# Nanobody recognition of a fungal SRF-like protein

The target was an SRF-like protein from fungi, possibly a single domain of it. Its site combined a helix bearing charged and nonpolar side chains with an adjacent hydrophobic patch on β-strands.

Target sequence: MGRKKIAIKKITDERNRQVTFSKRKFGLMKKAYELSVLCGCEVGLIMFTANNKLFQYASSDIDRILLRYTEYNEPHESRTNDDIMKVNIK

Starting nanobody, numbered sequentially: QVQLVESGGGLVQAGGSLRLSCAASGLNDIPLLLGWFRQAPGKEREFVAAIFLSGRTMYADSVKGRFTISRDNSKNTQYLQMNSLKPEDTAVYYCAALAFGREPGGQISKYWGQGTQVTVSS

Backbone model:
Amino acid sequence: MGRKKIAIKKITDERNRQVTFSKRKFGLMKKAYELSVLCGCEVGLIMFTANNKLFQYASSDIDRILLRYTEYNEPHESRTNDDIMKVNIK
Amino acid sequence: QVQLVESGGGLVQAGGSLRLSCAASGLNDIPLLLGWFRQAPGKEREFVAAIFLSGRTMYADSVKGRFTISRDNSKNTQYLQMNSLKPEDTAVYYCAALAFGREPGGQISKYWGQGTQVTVSS
Repeated sequence: MGRKKIAIKKITDERNRQVTFSKRKFGLMKKAYELSVLCGCEVGLIMFTANNKLFQYASSDIDRILLRYTEYNEPHESRTNDDIMKVNIK
Repeated sequence: QVQLVESGGGLVQAGGSLRLSCAASGLNDIPLLLGWFRQAPGKEREFVAAIFLSGRTMYADSVKGRFTISRDNSKNTQYLQMNSLKPEDTAVYYCAALAFGREPGGQISKYWGQGTQVTVSS
């Protein structure tokens, strides 16, 4: 259970931003792993930082997940940052 | 606008070779995936070959050992070298890219070329 919530805006202090990224990246990857195992689904995460570093998690071969996505030809749910902000704002 | 344009298709006798090219315009970054797919009349489009951001390649079993995908990042162009062609390779060949859009907040998008006909006569 989280102890406090912070405002979701860019962190200006570079060191604090790097620490927050490392912690949130690990938490996100762990949640993706848990989702994959608990619900029996294939998950891929790809993140680029502002300085162009790449981080990924995949429950299986990321390249096969990318190929599967490219071949997918049916309607599906897609969410943007704006969609997420709308859920959090009354 | 992002555009993918295939070239190099045509008519060739069985056992022959062709080299397909796909030139991309409007892409700023190296795509996560560049690929070739093909569709024969009355059939669904099928995967042929892909090259990923890492440089790894993948091939459909039906073309492995005969086809080679490559890319030239300086020209934003990918190639499919097709050797030992068979009549069953007859299809329209499409190039594809999986890349981020240019706009701020742009999402990952799939881009497809218009297709180039490859016909292999027996």

Initially, the binder's CDR2 met the target's D61, D63 and R64, while CDR1 and framework residues F37 and F47 covered the helix around L66, L67 and T70. CDR3 reached target F48, Y69 and Y72. All structures and effects described here were computed, and none was confirmed by experiment. Mutations always refer to the binder, and each design was compared with its parent, the best design up to that point.

## The two ends of the target helix

The first design combined L32F, R56K and L98F, and was a poorer predicted binder. In CDR2, R56 had formed salt bridges with target D61 and D63, whereas lysine, lacking the broad guanidinium group, paired only with D61. Binder F32 settled against target L66 and T70, and F98 traded L66 and Y69 for T70. Any of these shifts could have contributed.

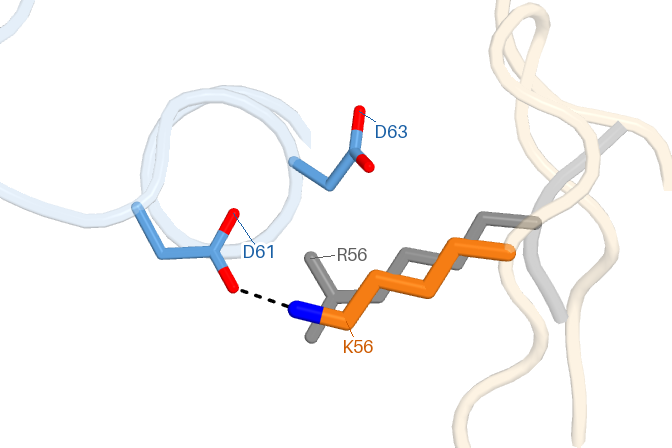
R56K beside target D61 and D63, with the old side chain gray, the new one orange and target residues blue. These views use one predicted model apiece and draw its polar contacts as dashes; the text goes by what most predictions agree on, which may be fewer bonds.

R56L with K110P gave a large predicted loss. The binder's K110, in CDR3, had packed against target Y69 and T70 and hydrogen-bonded to the backbone of Y69 and Y72. Proline could not donate those bonds, nor could leucine replace the salt bridges of R56, and no reliable binding mode emerged.

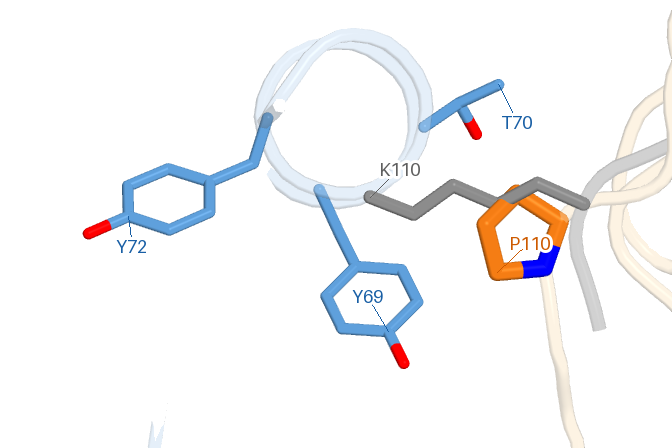
K110P with target Y69, T70 and Y72.

For F52L with S54D, predicted binding was greatly reduced, and the nanobody's placement was uncertain. Its F52 had rested on target D63 and L66, while S54 grazed D63. A smaller packing surface and a new negative charge near that aspartate were both plausible causes.

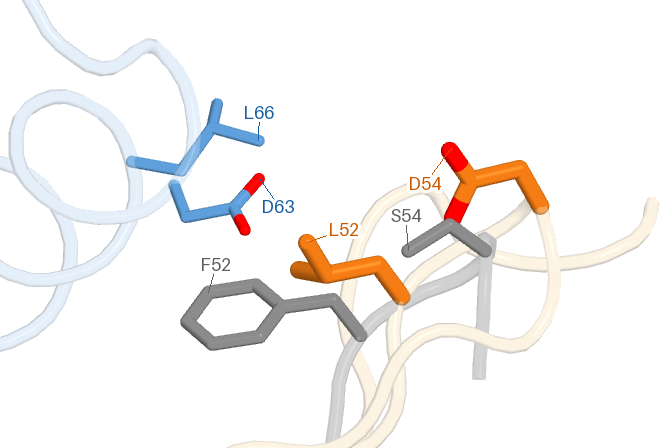
F52L and S54D near target D63 and L66.

Pairing R56Y with K110T was computed to be strongly unfavorable. No dependable pose was found, but tyrosine lacked the charge to pair with target D61 and D63, and threonine was probably too short to reach the backbone bonded by lysine.

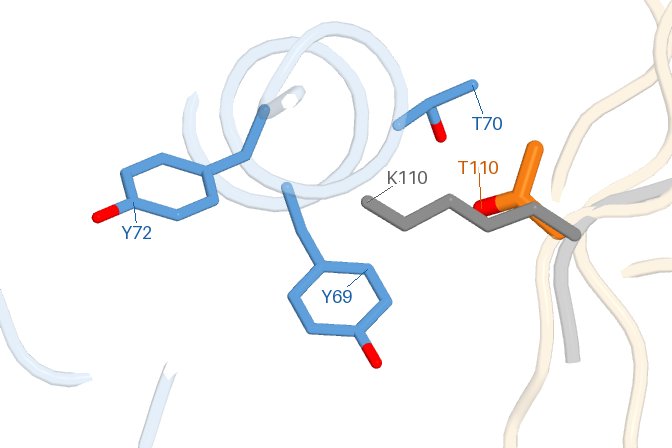
K110T alongside target Y69, T70 and Y72.

## CDR1 and its neighbors on the helix face

P31V and L34N, both in CDR1, improved predicted binding. Neither position touched the target consistently, before or after. Nearby, however, binder I30 gained contact with target F48 and binder L32 with L66, while L33 let go of L67. The effect was presumably indirect, through the shape of the loop, and both mutations were carried forward.

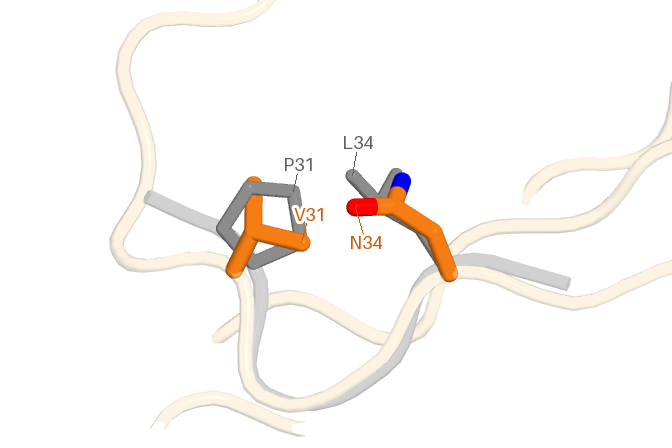
P31V and L34N, with no target residue near enough to be drawn.

The predicted effect of L33W with F52K was strongly negative. In the new parent, L33 lay against target L66, and F52 against D63. The complex could not be modelled with confidence. Tryptophan may have crowded the helix, and any attraction between lysine and D63 did not rescue the pair.

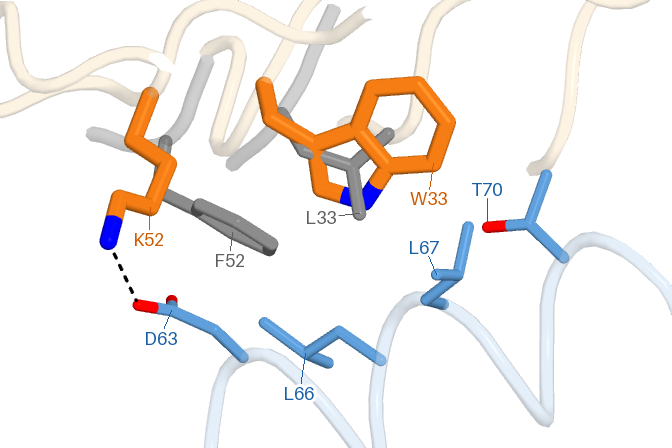
L33W and F52K with target D63, L66, L67 and T70.

L33R with K110E made a much poorer predicted binder, without a trustworthy pose. Arginine put a charge where leucine had met target L66. Glutamate could not donate hydrogen bonds to the Y69 and Y72 backbone, and might also have been repelled by the target's E71.

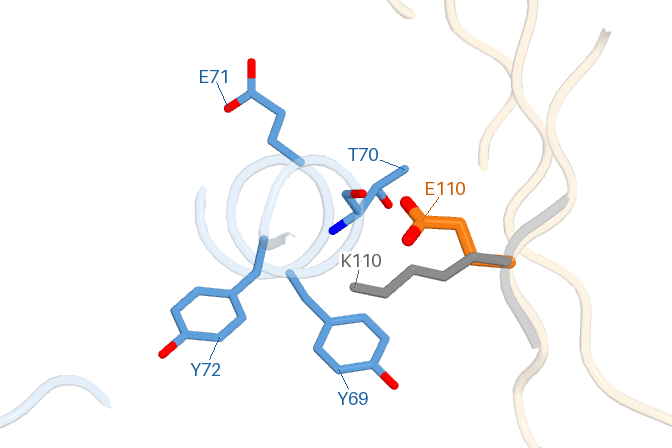
K110E, laid onto the earlier design's pose, with target Y69, T70, E71 and Y72.

L32P with L33F produced a predicted loss. Binder L32 had spanned target F48 and L66, but proline only brushed L66, and F33 moved off L66 onto L67 and T70. New contacts from CDR3, including a hydrogen bond from Q107 to target S78, evidently did not compensate.

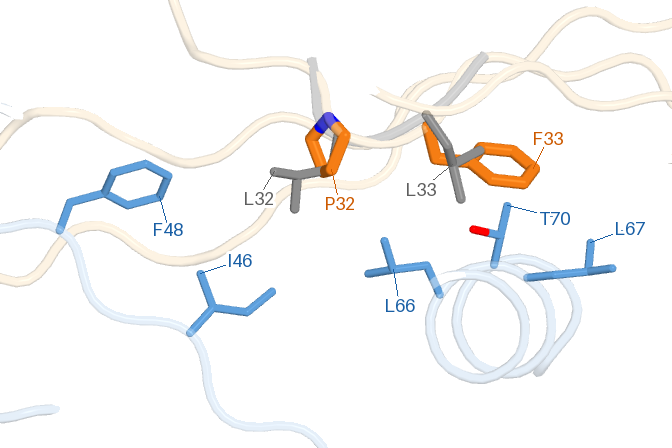
L32P and L33F among target I46, F48, L66, L67 and T70.

## The rim and the adjoining helix contacts

D29E in CDR1, with E103G and G105N in CDR3, brought a predicted gain. None of the original residues had a persistent target contact, and among their replacements only N105 came within grazing distance, at target N81. The contacts did little to explain the result. All three mutations passed into the parent.

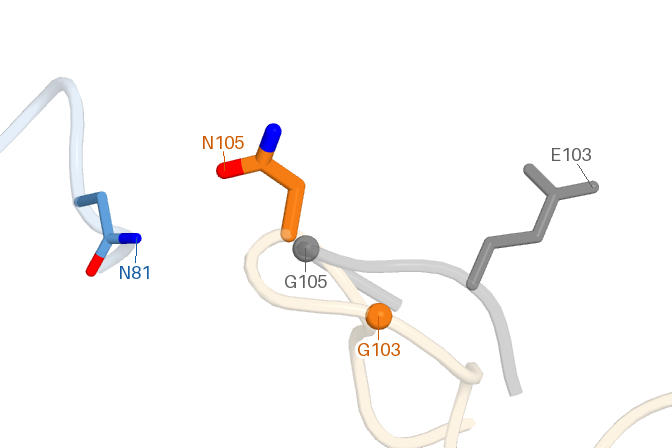
E103G and G105N with target N81.

L33P with F52Y was computed to be highly unfavorable, leaving the binding mode unresolved. Proline may have distorted CDR1 where leucine had packed on target L66. Tyrosine added only a hydroxyl to the ring that lay on D63, but its effect could not be separated from the proline's.

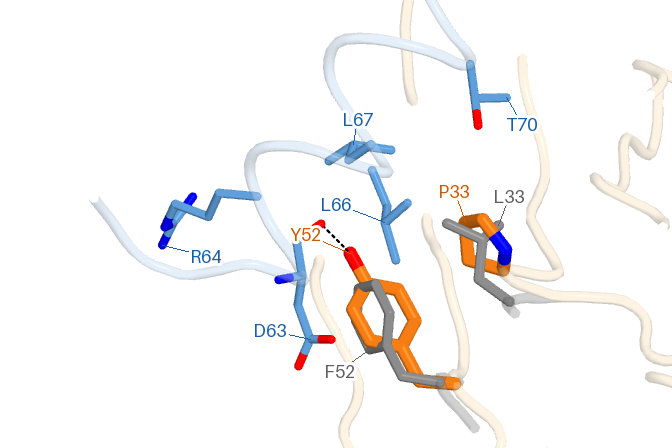
L33P and F52Y near target D63, R64, L66, L67 and T70.

## The strand patch

With L32F and F100L, predicted binding was reduced. In CDR3, L100 kept the contact that phenylalanine had made with target F48. Binder F32 reached I46 and retained F48 but left L66, suggesting that leucine was better shaped to bridge strand and helix.

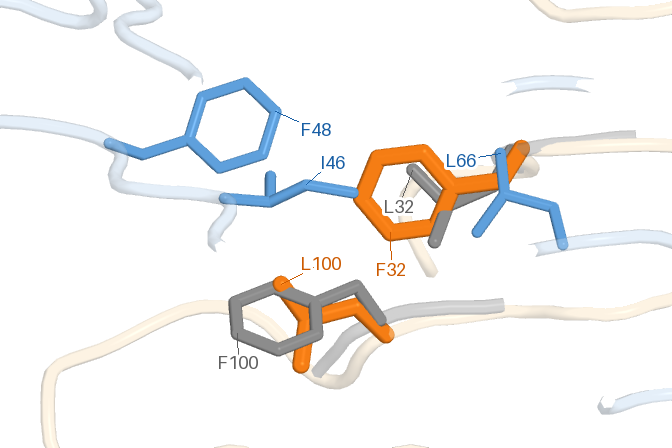
L32F and F100L against target I46, F48 and L66.

L53Y with F100M yielded a better predicted binder. In CDR2, L53 had scarcely reached target F48 and L54, whereas the larger tyrosine packed against both. Flexible M100 kept F48 and added I46, and binder R56 now also packed on D63. Fuller coverage of the hydrophobic strands was a likely explanation, although neither mutation was tested alone. Both were retained.

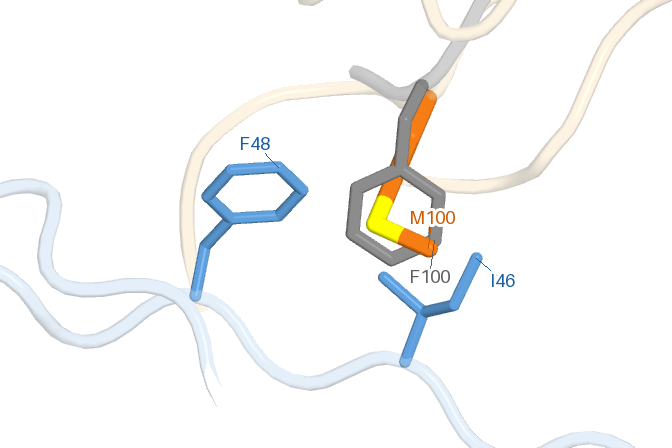
F100M against target I46 and F48.

## Across the helix and strands

The predicted effect of R56Y with K110R was sharply negative. Y56 barely reached target D63, and the salt bridges to D61 and D63 disappeared. R110 preserved the packing on Y69 and T70 and the bond to the Y69 backbone, but exchanged the Y72 bond for one to H76. Keeping a positive charge at binder position 110 was thus not enough to preserve this pair's predicted binding.

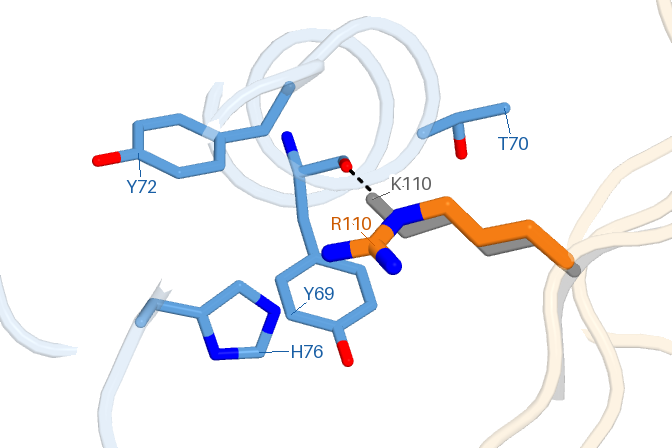
K110R with target Y69, T70, Y72 and H76.

L32T, Y53F and L98F together caused a large predicted loss, and no convincing pose remained. Threonine offered less nonpolar surface to target F48 and L66, and F53 lacked tyrosine's hydroxyl. F98 placed a rigid ring where leucine had fitted against L66 and Y69. Their separate effects were unknown.

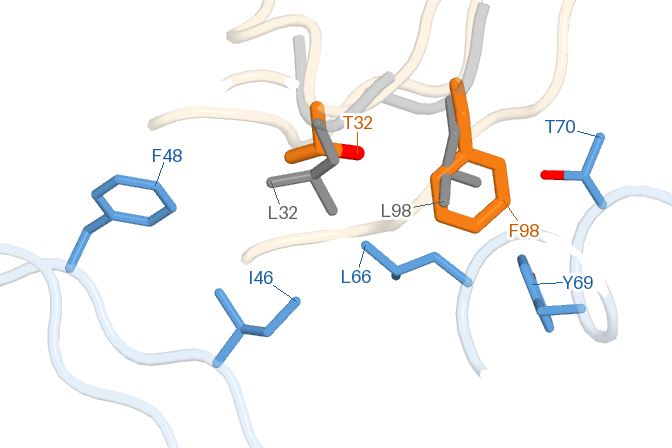
L32T and L98F with target I46, F48, L66, Y69 and T70.

Combining L33V, L98W and K110L greatly reduced predicted binding. With the orientation uncertain, the causes could only be inferred. Valine shortened the side chain facing target L66, tryptophan added bulk beside L66 and Y69, and leucine could not hydrogen-bond to the Y69 and Y72 backbone.

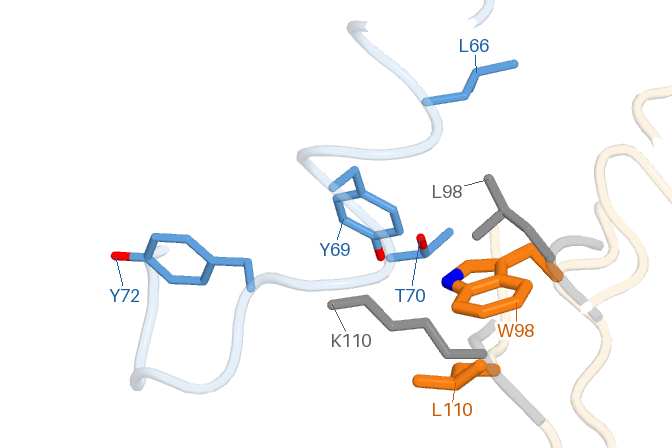
L98W and K110L near target L66, Y69, T70 and Y72.

L32W with Y53R was a far poorer predicted binder. W32 held target F48 but lost L66, while R53 made no lasting contact where tyrosine had covered F48 and L54. Binder I30 also lost F48, M100 lost I46, and F37 lost T70. Bulk and charge together appeared to unsettle the hydrophobic packing.

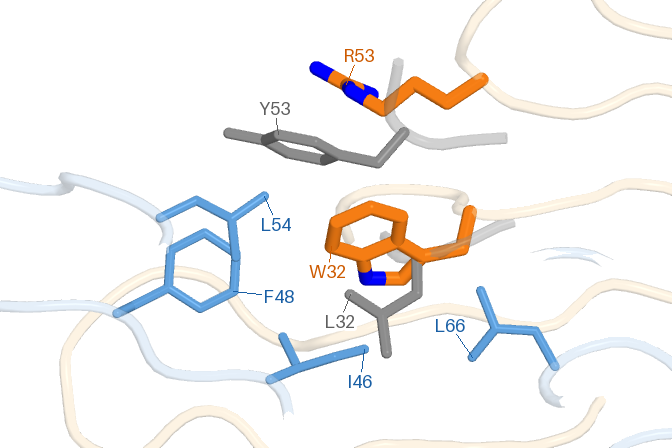
L32W and Y53R beside target I46, F48, L54 and L66.

F52N with A96P was computed to be very unfavorable. N52 stayed against target D63 and added a hydrogen bond to it, and P96 in CDR3 touched T70, where alanine had made no regular contact. Yet binder L32 and L33 both lost L66, and F37 lost T70. The new contacts seemed to be poor compensation for that packing.

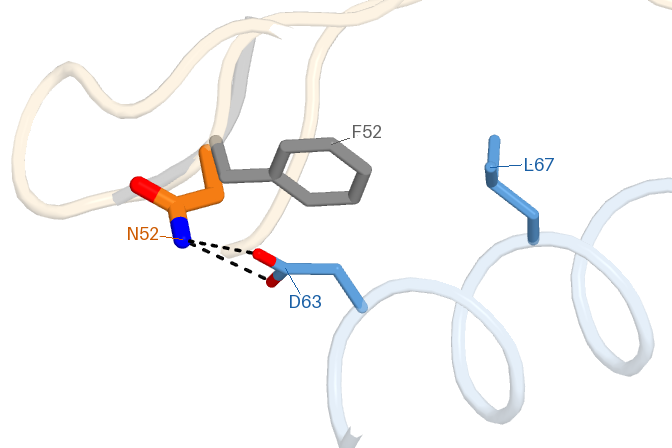
F52N with target D63 and L67.

## The whole interface

The best design overall was the one that introduced L53Y and F100M, on top of P31V, L34N, D29E, E103G and G105N. It was a far better predicted binder than the starting nanobody, and its interface was modelled with confidence.

Final sequence: QVQLVESGGGLVQAGGSLRLSCAASGLNEIVLLNGWFRQAPGKEREFVAAIFYSGRTMYADSVKGRFTISRDNSKNTQYLQMNSLKPEDTAVYYCAALAMGRGPNGQISKYWGQGTQVTVSS

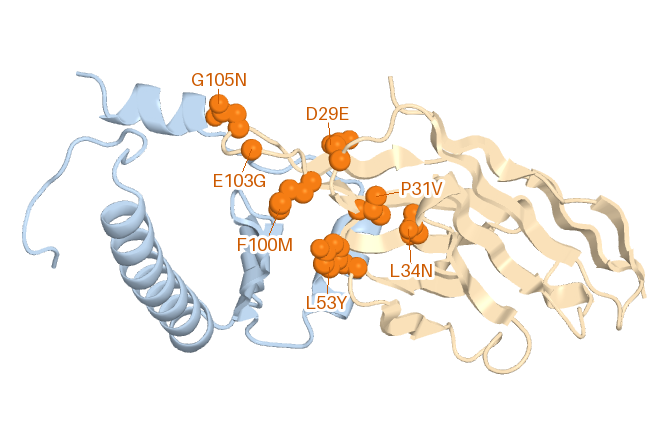
The final complex, with the target pale blue, the binder pale orange and side chains that differ from the start as orange spheres.

The predictions favored continuous hydrophobic coverage from the target's strands to its helix. Binder I30, Y53 and M100 surrounded target F48, with the tyrosine extending to L54 and the methionine to I46. Leucines at binder positions 32, 33 and 98 converged on target L66, while framework F37 and F47 covered L67. Binder F52 and M58 lay over D63, and I108 against Y69.

Polar contacts flanked this core. The favored residues were arginine at binder position 56, pairing with target D61 and D63, and lysine at 110, bonding to the Y69 and Y72 backbone. At the rim of the final model, the backbone of binder P104 and residue N105 hydrogen-bonded to target N81, and Q107 rested on T80.

Every design that replaced binder L32, L33, F52, R56, L98 or K110 gave a predicted loss, although always with other mutations present. The predictions therefore argued against aromatic bulk, proline or charge in place of the core leucines, and against giving up either basic anchor. They favored refining the surrounding loops and covering the strand patch while keeping target L66 enclosed.